A binder for this acyl carrier protein from Gordonia faces a mixed surface, with greasy helical side chains lying near a run of acidic ones. It has to cover the nonpolar parts without leaving charged or polar groups buried and unpartnered.

Target sequence: MEINKSDIRGILDKYGKLTVAAEEVSDDTDLFTVGLTSHATVNVMLGLEDLYDVEFPEEILKKSTFSSVNSLASALSTLVAAGV

Starting nanobody (VHH): QVQLVESGGGLVQAGGSLRLSCAASGFTGIVWRMEWYRQAPGKEREGVARIRALGHGTRYADSVKGRFTISRDNAKNTVYLQMNSLKPEDTAVYYCNVGIFLGDFESLRYWGQGTQVTVSA

In silico complex, binder last:
């Protein structure tokens, strides 16, 4: 399954409680500066797990993993590749 | 204090069914993992089933696939394991395991005390 940043942005809009639409956020923008909280991060993670049929290992449950659309895409690419 | 209460175990004949439940209480935070494990005498504990906290995704050990069904009731913070077509090889202590996210990227795993399932030939 390919990682589509539009889908990541959809999950962010649904669960991230961002102060702007995720479409207006660049791929490298720090999501925590636009409203993502550590609490909302769990719901974003769970939404991404459901969408991609993956499970985030506890070792990568850290702020850097969720800091941008690019960091989420990179983590998801790794998890999808390993999940086969 | 986090408490996990497992129930539904017992003695059953081969081919029979049991339904386990695990009710979680006494916590602040987000339940993000709900899983069942088992441990037979003289063997290592093994994963049996897990269910997503959000959505409908489930995963099963190959040895139970098609016979066991995991489900959850979010309003009751309860996870269930429906066990059908039971075999003597399913005899084990069954444990639930719950992951709770505490915030600040910290989470803890909690284990129930276990419930015995015995399947007679």
């Amino acid at each position: 399954m390919e990682i589509n940043k539009s889908d990541i942005r959809g999950i962010l809009d649904k669960y991230g409680k961002l102060t702007v639409a995720a479409e207006e956020v660049s791929d490298d923008t720090d999501l925590f500066t636009v409203g993502l909280t550590s609490h909302a991060t769990v719901n974003v993670m769970l939404g991404l797990e459901d969408l991609y049929d993956v499970e985030f290992p506890e070792e990568i449950l850290k702020k850097s993993t969720f800091s941008s659309v690019n960091s989420l895409a990179s983590a998801l690419s790794t998890l999808v590749a390993a999940g086969v | 204090q986090v408490q996990l209460v497992e129930s539904g175990g017992g003695l059953v004949q081969a081919g029979g069914s049991l339904r386990l439940s695990c009710a979680a209480s006494g916590f602040t935070g987000i339940v993000w993992r709900m899983e069942w494990y088992r441990q037979a005498p003289g063997k290592e504990r093994e994963g049996v089933a897990r269910i997503r906290a959000l959505g409908h995704g489930t995963r099963y050990a190959d040895s139970v696939k098609g016979r066991f069904t995991i489900s959850r009731d979010n309003a009751k913070n309860t996870v269930y394991l429906q066990m059908n077509s039971l075999k003597p090889e399913d005899t084990a202590v069954y444990y639930c395991n719950v992951g709770i996210f505490l915030g600040d990227f910290e989470s803890l795993r909690y284990w129930g005390q276990g419930t015995q399932v015995t399947v007679s030939a």

Residues are numbered sequentially along each chain, not by an antibody scheme. Every structure and binding outcome here is computed rather than measured. Each round makes a replacement in the parent sequence, the best binder up to that point.

## Round 1: R52S

Problem: Arg52, in the binder's CDR2, forms a salt bridge with the target's Asp53, hydrogen-bonds to the Glu49 and Val54 backbone, and lies against Asp50. Does R52S improve, impair or maintain binding?

Solution: It is predicted to impair binding severely, and no reliable pose emerges. Serine probably lacks the reach and charge for this acidic patch.

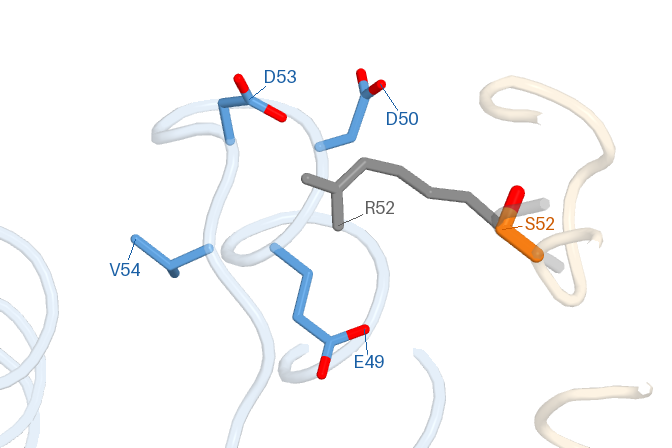
R52S beside target Glu49, Asp50, Asp53 and Val54, with the old side chain gray, the new one orange and target residues blue. Dashes in these pictures mark polar contacts in a single prediction; a bond that most other predictions lack is treated as absent in the text.

## Round 2: R52D

Problem: R52D reverses the charge of the same arginine, the partner of target Asp53. Does it help, hurt or make no difference?

Solution: It hurts predicted binding. The aspartate touches the target's Leu46 and sits near Glu49, so repulsion probably takes the place of attraction.

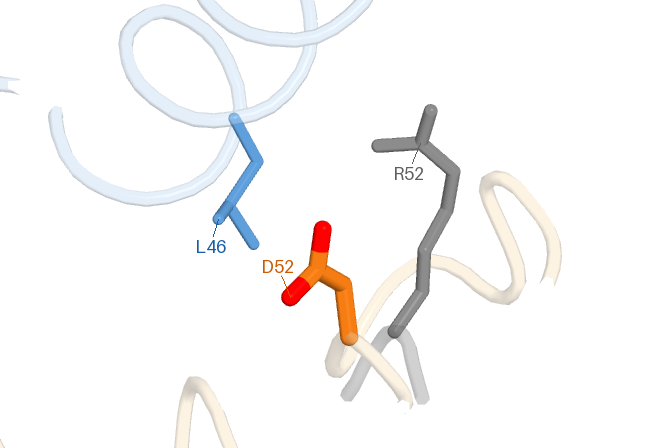
R52D near target Leu46, with the old binder laid onto the new pose.

## Round 3: F101T

Problem: Phe101, in the binder's CDR3, rests on the target's Val42. Would F101T bind better or worse than the parent sequence?

Solution: Far worse, by prediction, with no dependable pose. Threonine is probably too small to cover the surface that the ring does.

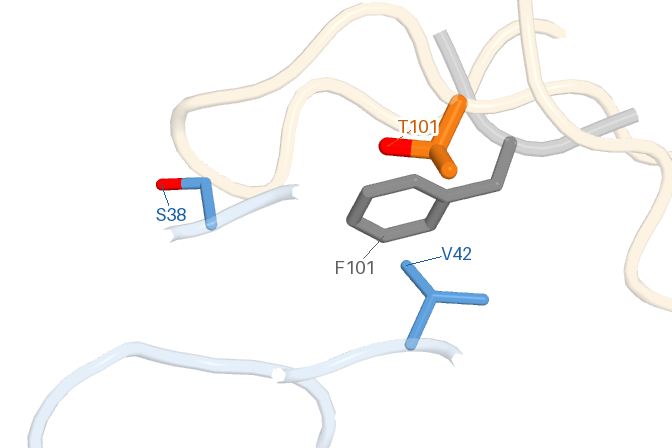
F101T with target Ser38 and Val42.

## Round 4: A53V

Problem: The binder's Ala53, in CDR2, touches the target's Leu46. What is A53V likely to do to binding?

Solution: It likely improves it, and Val53 joins the parent sequence. The valine makes no consistent contact with the target, so the contacts do not explain the gain.

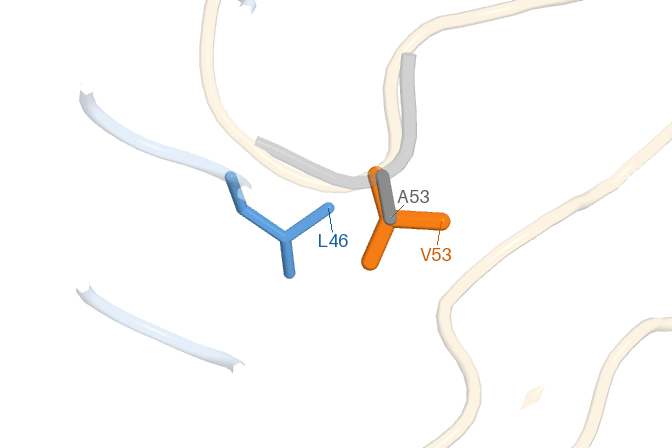
A53V with target Leu46.

## Round 5: G55R

Problem: Gly55, in the binder's CDR2, only grazes the target's Asp50. Is G55R helpful, harmful or neutral?

Solution: Harmful, in the model. The arginine forms a salt bridge with Asp50, but binder Arg33 and Arg52 lose hydrogen bonds to the target backbone at Phe56 and Glu49, respectively. A side chain here may disturb the loop's fit.

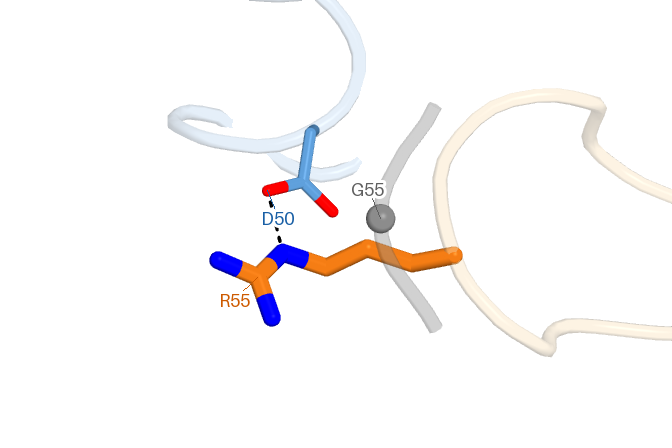
G55R with target Asp50.

## Round 6: F101Y

Problem: F101Y adds a hydroxyl to the binder ring resting on target Val42. Is the variant a better or worse binder?

Solution: Better; predicted binding improves, and Tyr101 is carried forward. It keeps the Val42 contact, reaches the target's Leu61 and hydrogen-bonds to the Ser38 backbone, while binder Asp104 also bonds to Ser38. Adding polar links while keeping the ring may explain the gain.

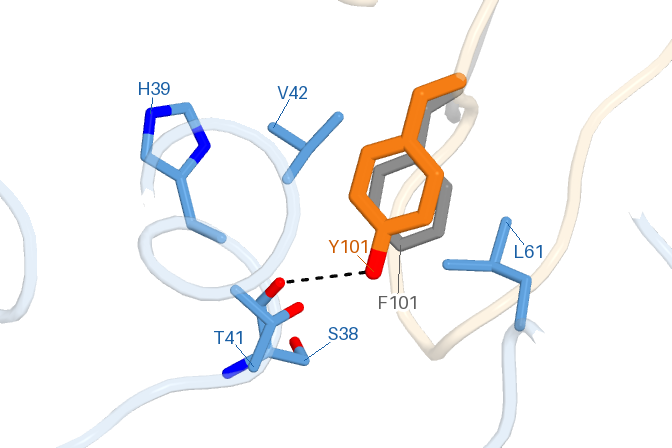
F101Y among target Ser38, His39, Thr41, Val42 and Leu61.

## Round 7: L54I

Problem: The binder's Leu54, in CDR2, nestles against target Tyr15 and Leu46. Does L54I strengthen, weaken or maintain binding?

Solution: It likely maintains it, and leucine stays. Isoleucine keeps those contacts and adds the target's Asn43, though binder Asp104 loses its bond to Ser38. Either hydrophobic shape seems to fit.

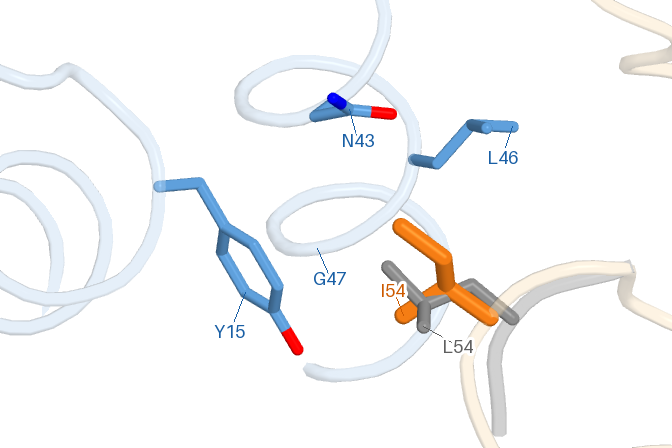
L54I among target Tyr15, Asn43, Leu46 and Gly47.

## Round 8: R52N

Problem: R52N puts a neutral amide in place of the binder arginine spanning target Glu49, Asp50, Asp53 and Val54. Does it help or hurt?

Solution: It hurts predicted binding badly. Asparagine settles against the target's Leu46, apparently too short to recreate the backbone bonds. A new salt bridge from binder Arg33 to target Glu55 does not compensate.

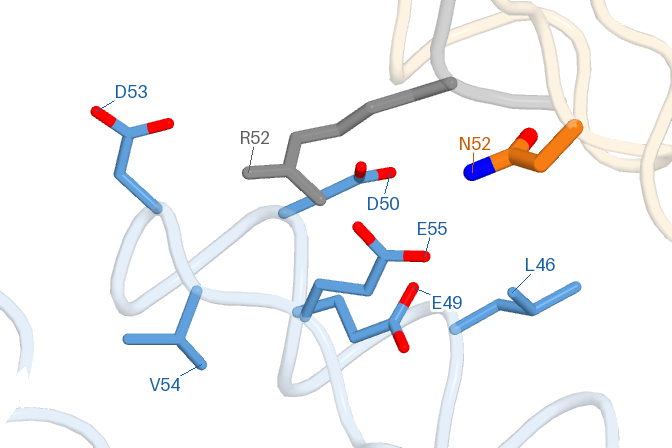
R52N with target Leu46, Glu49, Asp50, Asp53, Val54 and Glu55.

## Round 9: R52S

Problem: R52S again removes the arginine paired with target Asp53, now in a binder carrying Val53 and Tyr101. Better or worse than the parent sequence?

Solution: Much worse in the prediction. Serine merely brushes the target's Asp50, and the likely cost is again the missing salt bridge and backbone bonds.

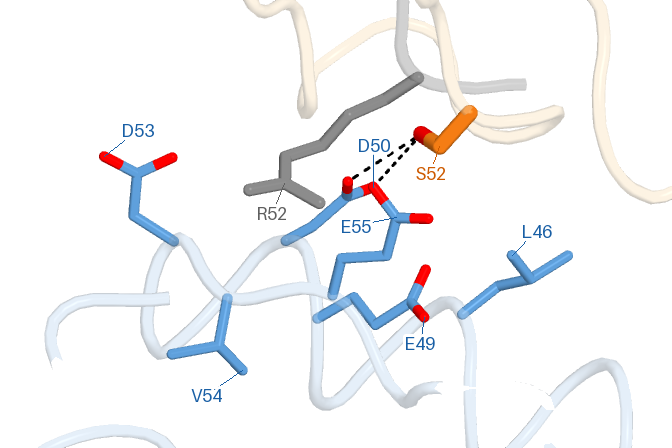
R52S with target Leu46, Glu49, Asp50, Asp53, Val54 and Glu55.

## Round 10: F105E

Problem: Phe105, in the binder's CDR3, sits among target Phe32, Ser38, Thr41, Leu61, Lys62 and Lys63. How is F105E expected to affect binding?

Solution: It is expected to impair it greatly, and no trustworthy pose is found. Despite the lysines, this site probably wants nonpolar bulk, and burying a carboxylate is costly.

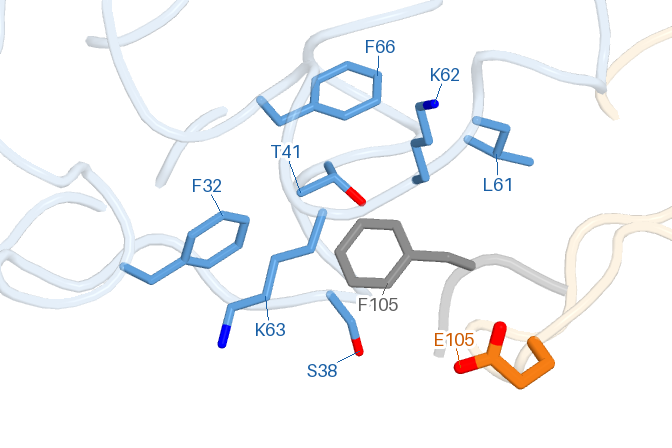
F105E laid onto the earlier design's pose, with target Phe32, Ser38, Thr41, Leu61, Lys62, Lys63 and Phe66.

## Round 11: S107Y

Problem: Ser107, in the binder's CDR3, hardly reaches target Glu58 and Leu61. Does S107Y help, hurt or change nothing?

Solution: It helps predicted binding, and Tyr107 is kept. The ring lies on the target's Met45 and Leu61, and binder Phe105 gains contact with Phe66. Binder Trp32 gives up Met45 and Tyr101 gives up Leu61, but the new ring probably covers this greasy patch better.

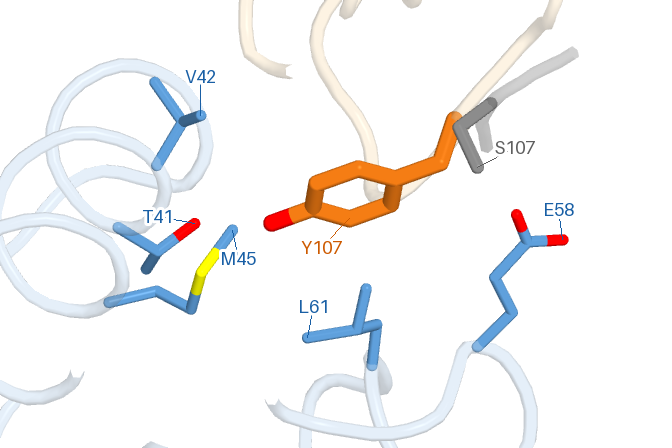
S107Y among target Thr41, Val42, Met45, Glu58 and Leu61.

## Round 12: G103P

Problem: Gly103, in the binder's CDR3, makes faint contact with target Ser38. Would G103P bind better or worse?

Solution: Far worse; computed binding drops sharply. Proline's contact is just as faint, but neighbouring Asp104 loses its backbone and side-chain hydrogen bonds to target Ser38. The rigid ring may distort the loop.

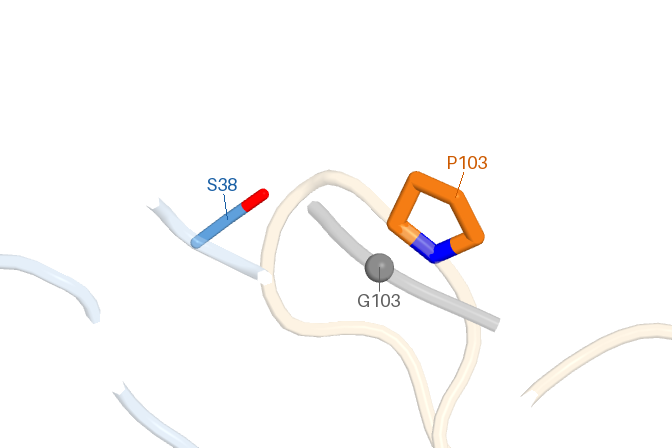
G103P with target Ser38.

## Round 13: Y107D

Problem: The binder's Tyr107 covers target Met45 and Leu61. Does Y107D improve, impair or preserve binding?

Solution: It likely impairs it heavily. Aspartate finds no lasting contact, and binder Arg59 loses its hold on target Asp53. A short acid seems ill suited to a nonpolar patch near the target's Glu58.

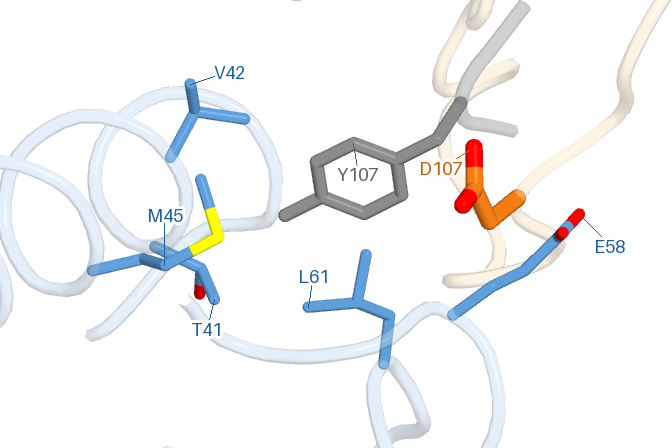
Y107D among target Thr41, Val42, Met45, Glu58 and Leu61.

## Round 14: Y101F

Problem: The binder's Tyr101 now rests on target Ser38 and Val42, hydrogen-bonding to Thr41 and the Ser38 backbone. Is Y101F helpful, harmful or neutral?

Solution: About neutral in the model, and tyrosine stays. Phenylalanine loses those bonds but touches Ser38, His39 and Val42. The hydroxyl's advantage in round 6 may depend on its surroundings, which now include binder Tyr107.

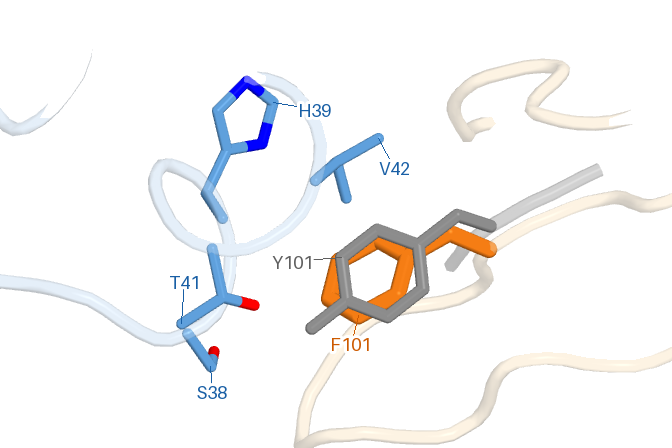
Y101F among target Ser38, His39, Thr41 and Val42.

## Round 15: R52S

Problem: With binder Tyr107 present, Arg52 touches target Glu49 and Asp50, pairs with Asp53 and bonds to the Val54 backbone. Does R52S bind better or worse here?

Solution: Predicted binding is much worse. Serine only skims the target's Leu46 and Asp50, and binder Trp32 loses contact with Glu58 and Leu61. The gains in CDR3 apparently cannot stand in for the arginine.

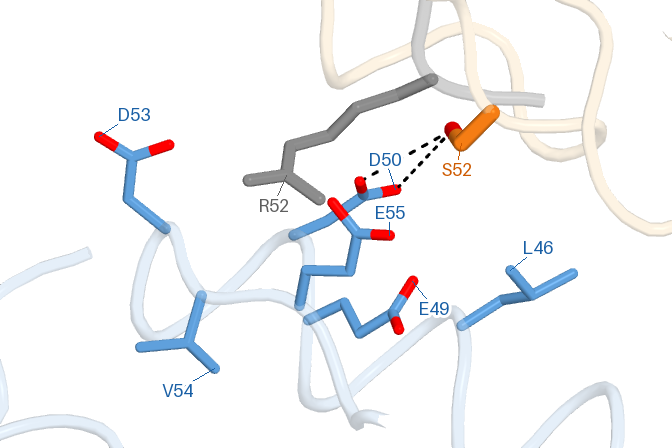
R52S with target Leu46, Glu49, Asp50, Asp53, Val54 and Glu55.

## Round 16: G55A

Problem: G55A adds a methyl group where the binder's glycine grazes target Asp50. What is the likely effect on binding?

Solution: A large predicted loss. Alanine presses against Asp50 while binder Arg52 loses that contact, and binder Trp32 shifts from target Glu58 and Leu61 toward Val42 and Met45. Even a methyl may crowd the site or strain the loop.

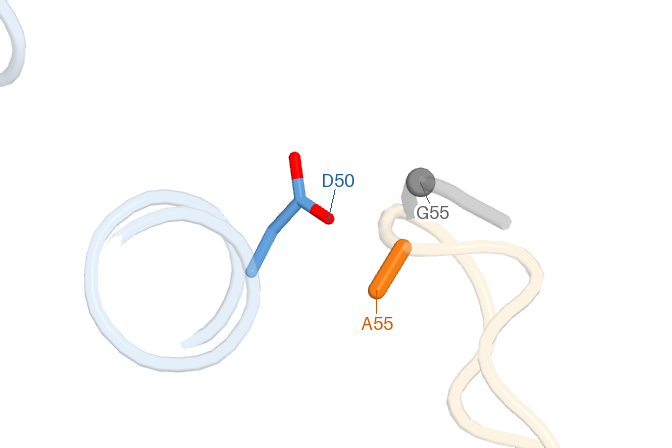
G55A with target Asp50.

## Round 17: Y101L

Problem: Y101L replaces the binder ring that meets target Ser38, Thr41 and Val42 with an aliphatic side chain. Does it help or hurt?

Solution: It hurts computed binding. Leucine keeps only the Val42 contact, and binder Asp104 loses its bonds to Ser38. Since phenylalanine is tolerated, the missing ring probably matters more than the missing hydroxyl.

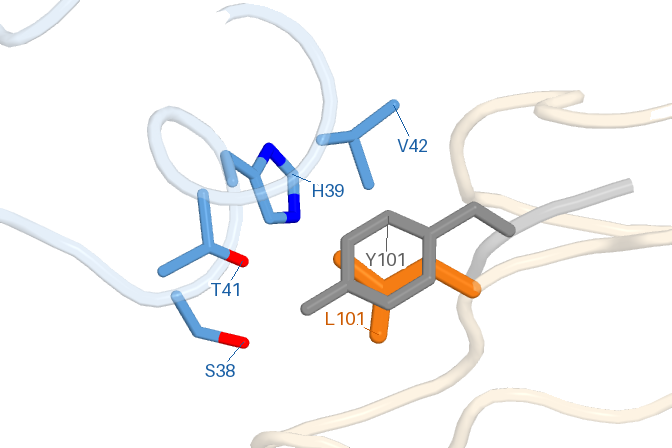
Y101L among target Ser38, His39, Thr41 and Val42.

## Round 18: G55V

Problem: G55V places a branched side chain where the binder's glycine just meets target Asp50. Better or worse than the parent sequence?

Solution: Far worse, by prediction. Valine contacts Asp50, while binder Arg52 loses it and Tyr107 loses target Met45. Arginine, alanine and valine all fare worse, suggesting a need for glycine's small size or backbone freedom.

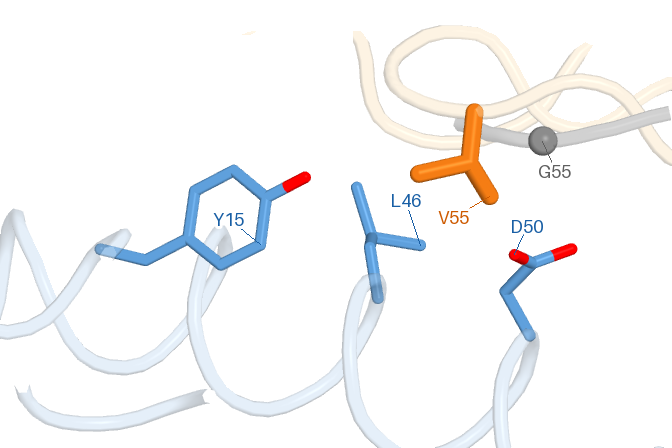
G55V with target Tyr15, Leu46 and Asp50.

## What the target wants

The best design comes from round 11 and carries A53V, F101Y and S107Y. It is predicted to bind far better than the starting nanobody, with moderate confidence in the modelled interface.

Final sequence: QVQLVESGGGLVQAGGSLRLSCAASGFTGIVWRMEWYRQAPGKEREGVARIRVLGHGTRYADSVKGRFTISRDNAKNTVYLQMNSLKPEDTAVYYCNVGIYLGDFEYLRYWGQGTQVTVSA

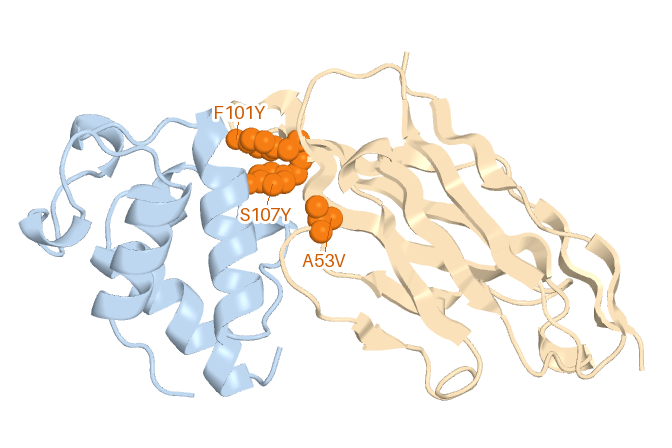
The whole final complex, with the target pale blue, the binder pale orange and side chains that differ from the start as orange spheres.

On the acidic side, the predictions favor arginine at binder position 52, pairing with target Asp53 and bonding to the backbone beside it. Binder Arg33, Arg50, Arg59 and Arg109 also form modelled salt bridges, though none is tested by replacement.

On the nonpolar side, they favor aromatic rings in CDR3: tyrosine or phenylalanine at 101 over target Val42, phenylalanine at 105 against target Phe32 and Phe66, and tyrosine at 107 over target Met45 and Leu61. In CDR2, leucine or isoleucine suits binder position 54, and valine is favored over alanine at 53 for reasons the contacts leave open.

The predictions argue against short side chains at binder position 52, acids at 52, 105 or 107, loss of the ring at 101, proline in place of Gly103, and adding a side chain to Gly55, even one that gains a salt bridge.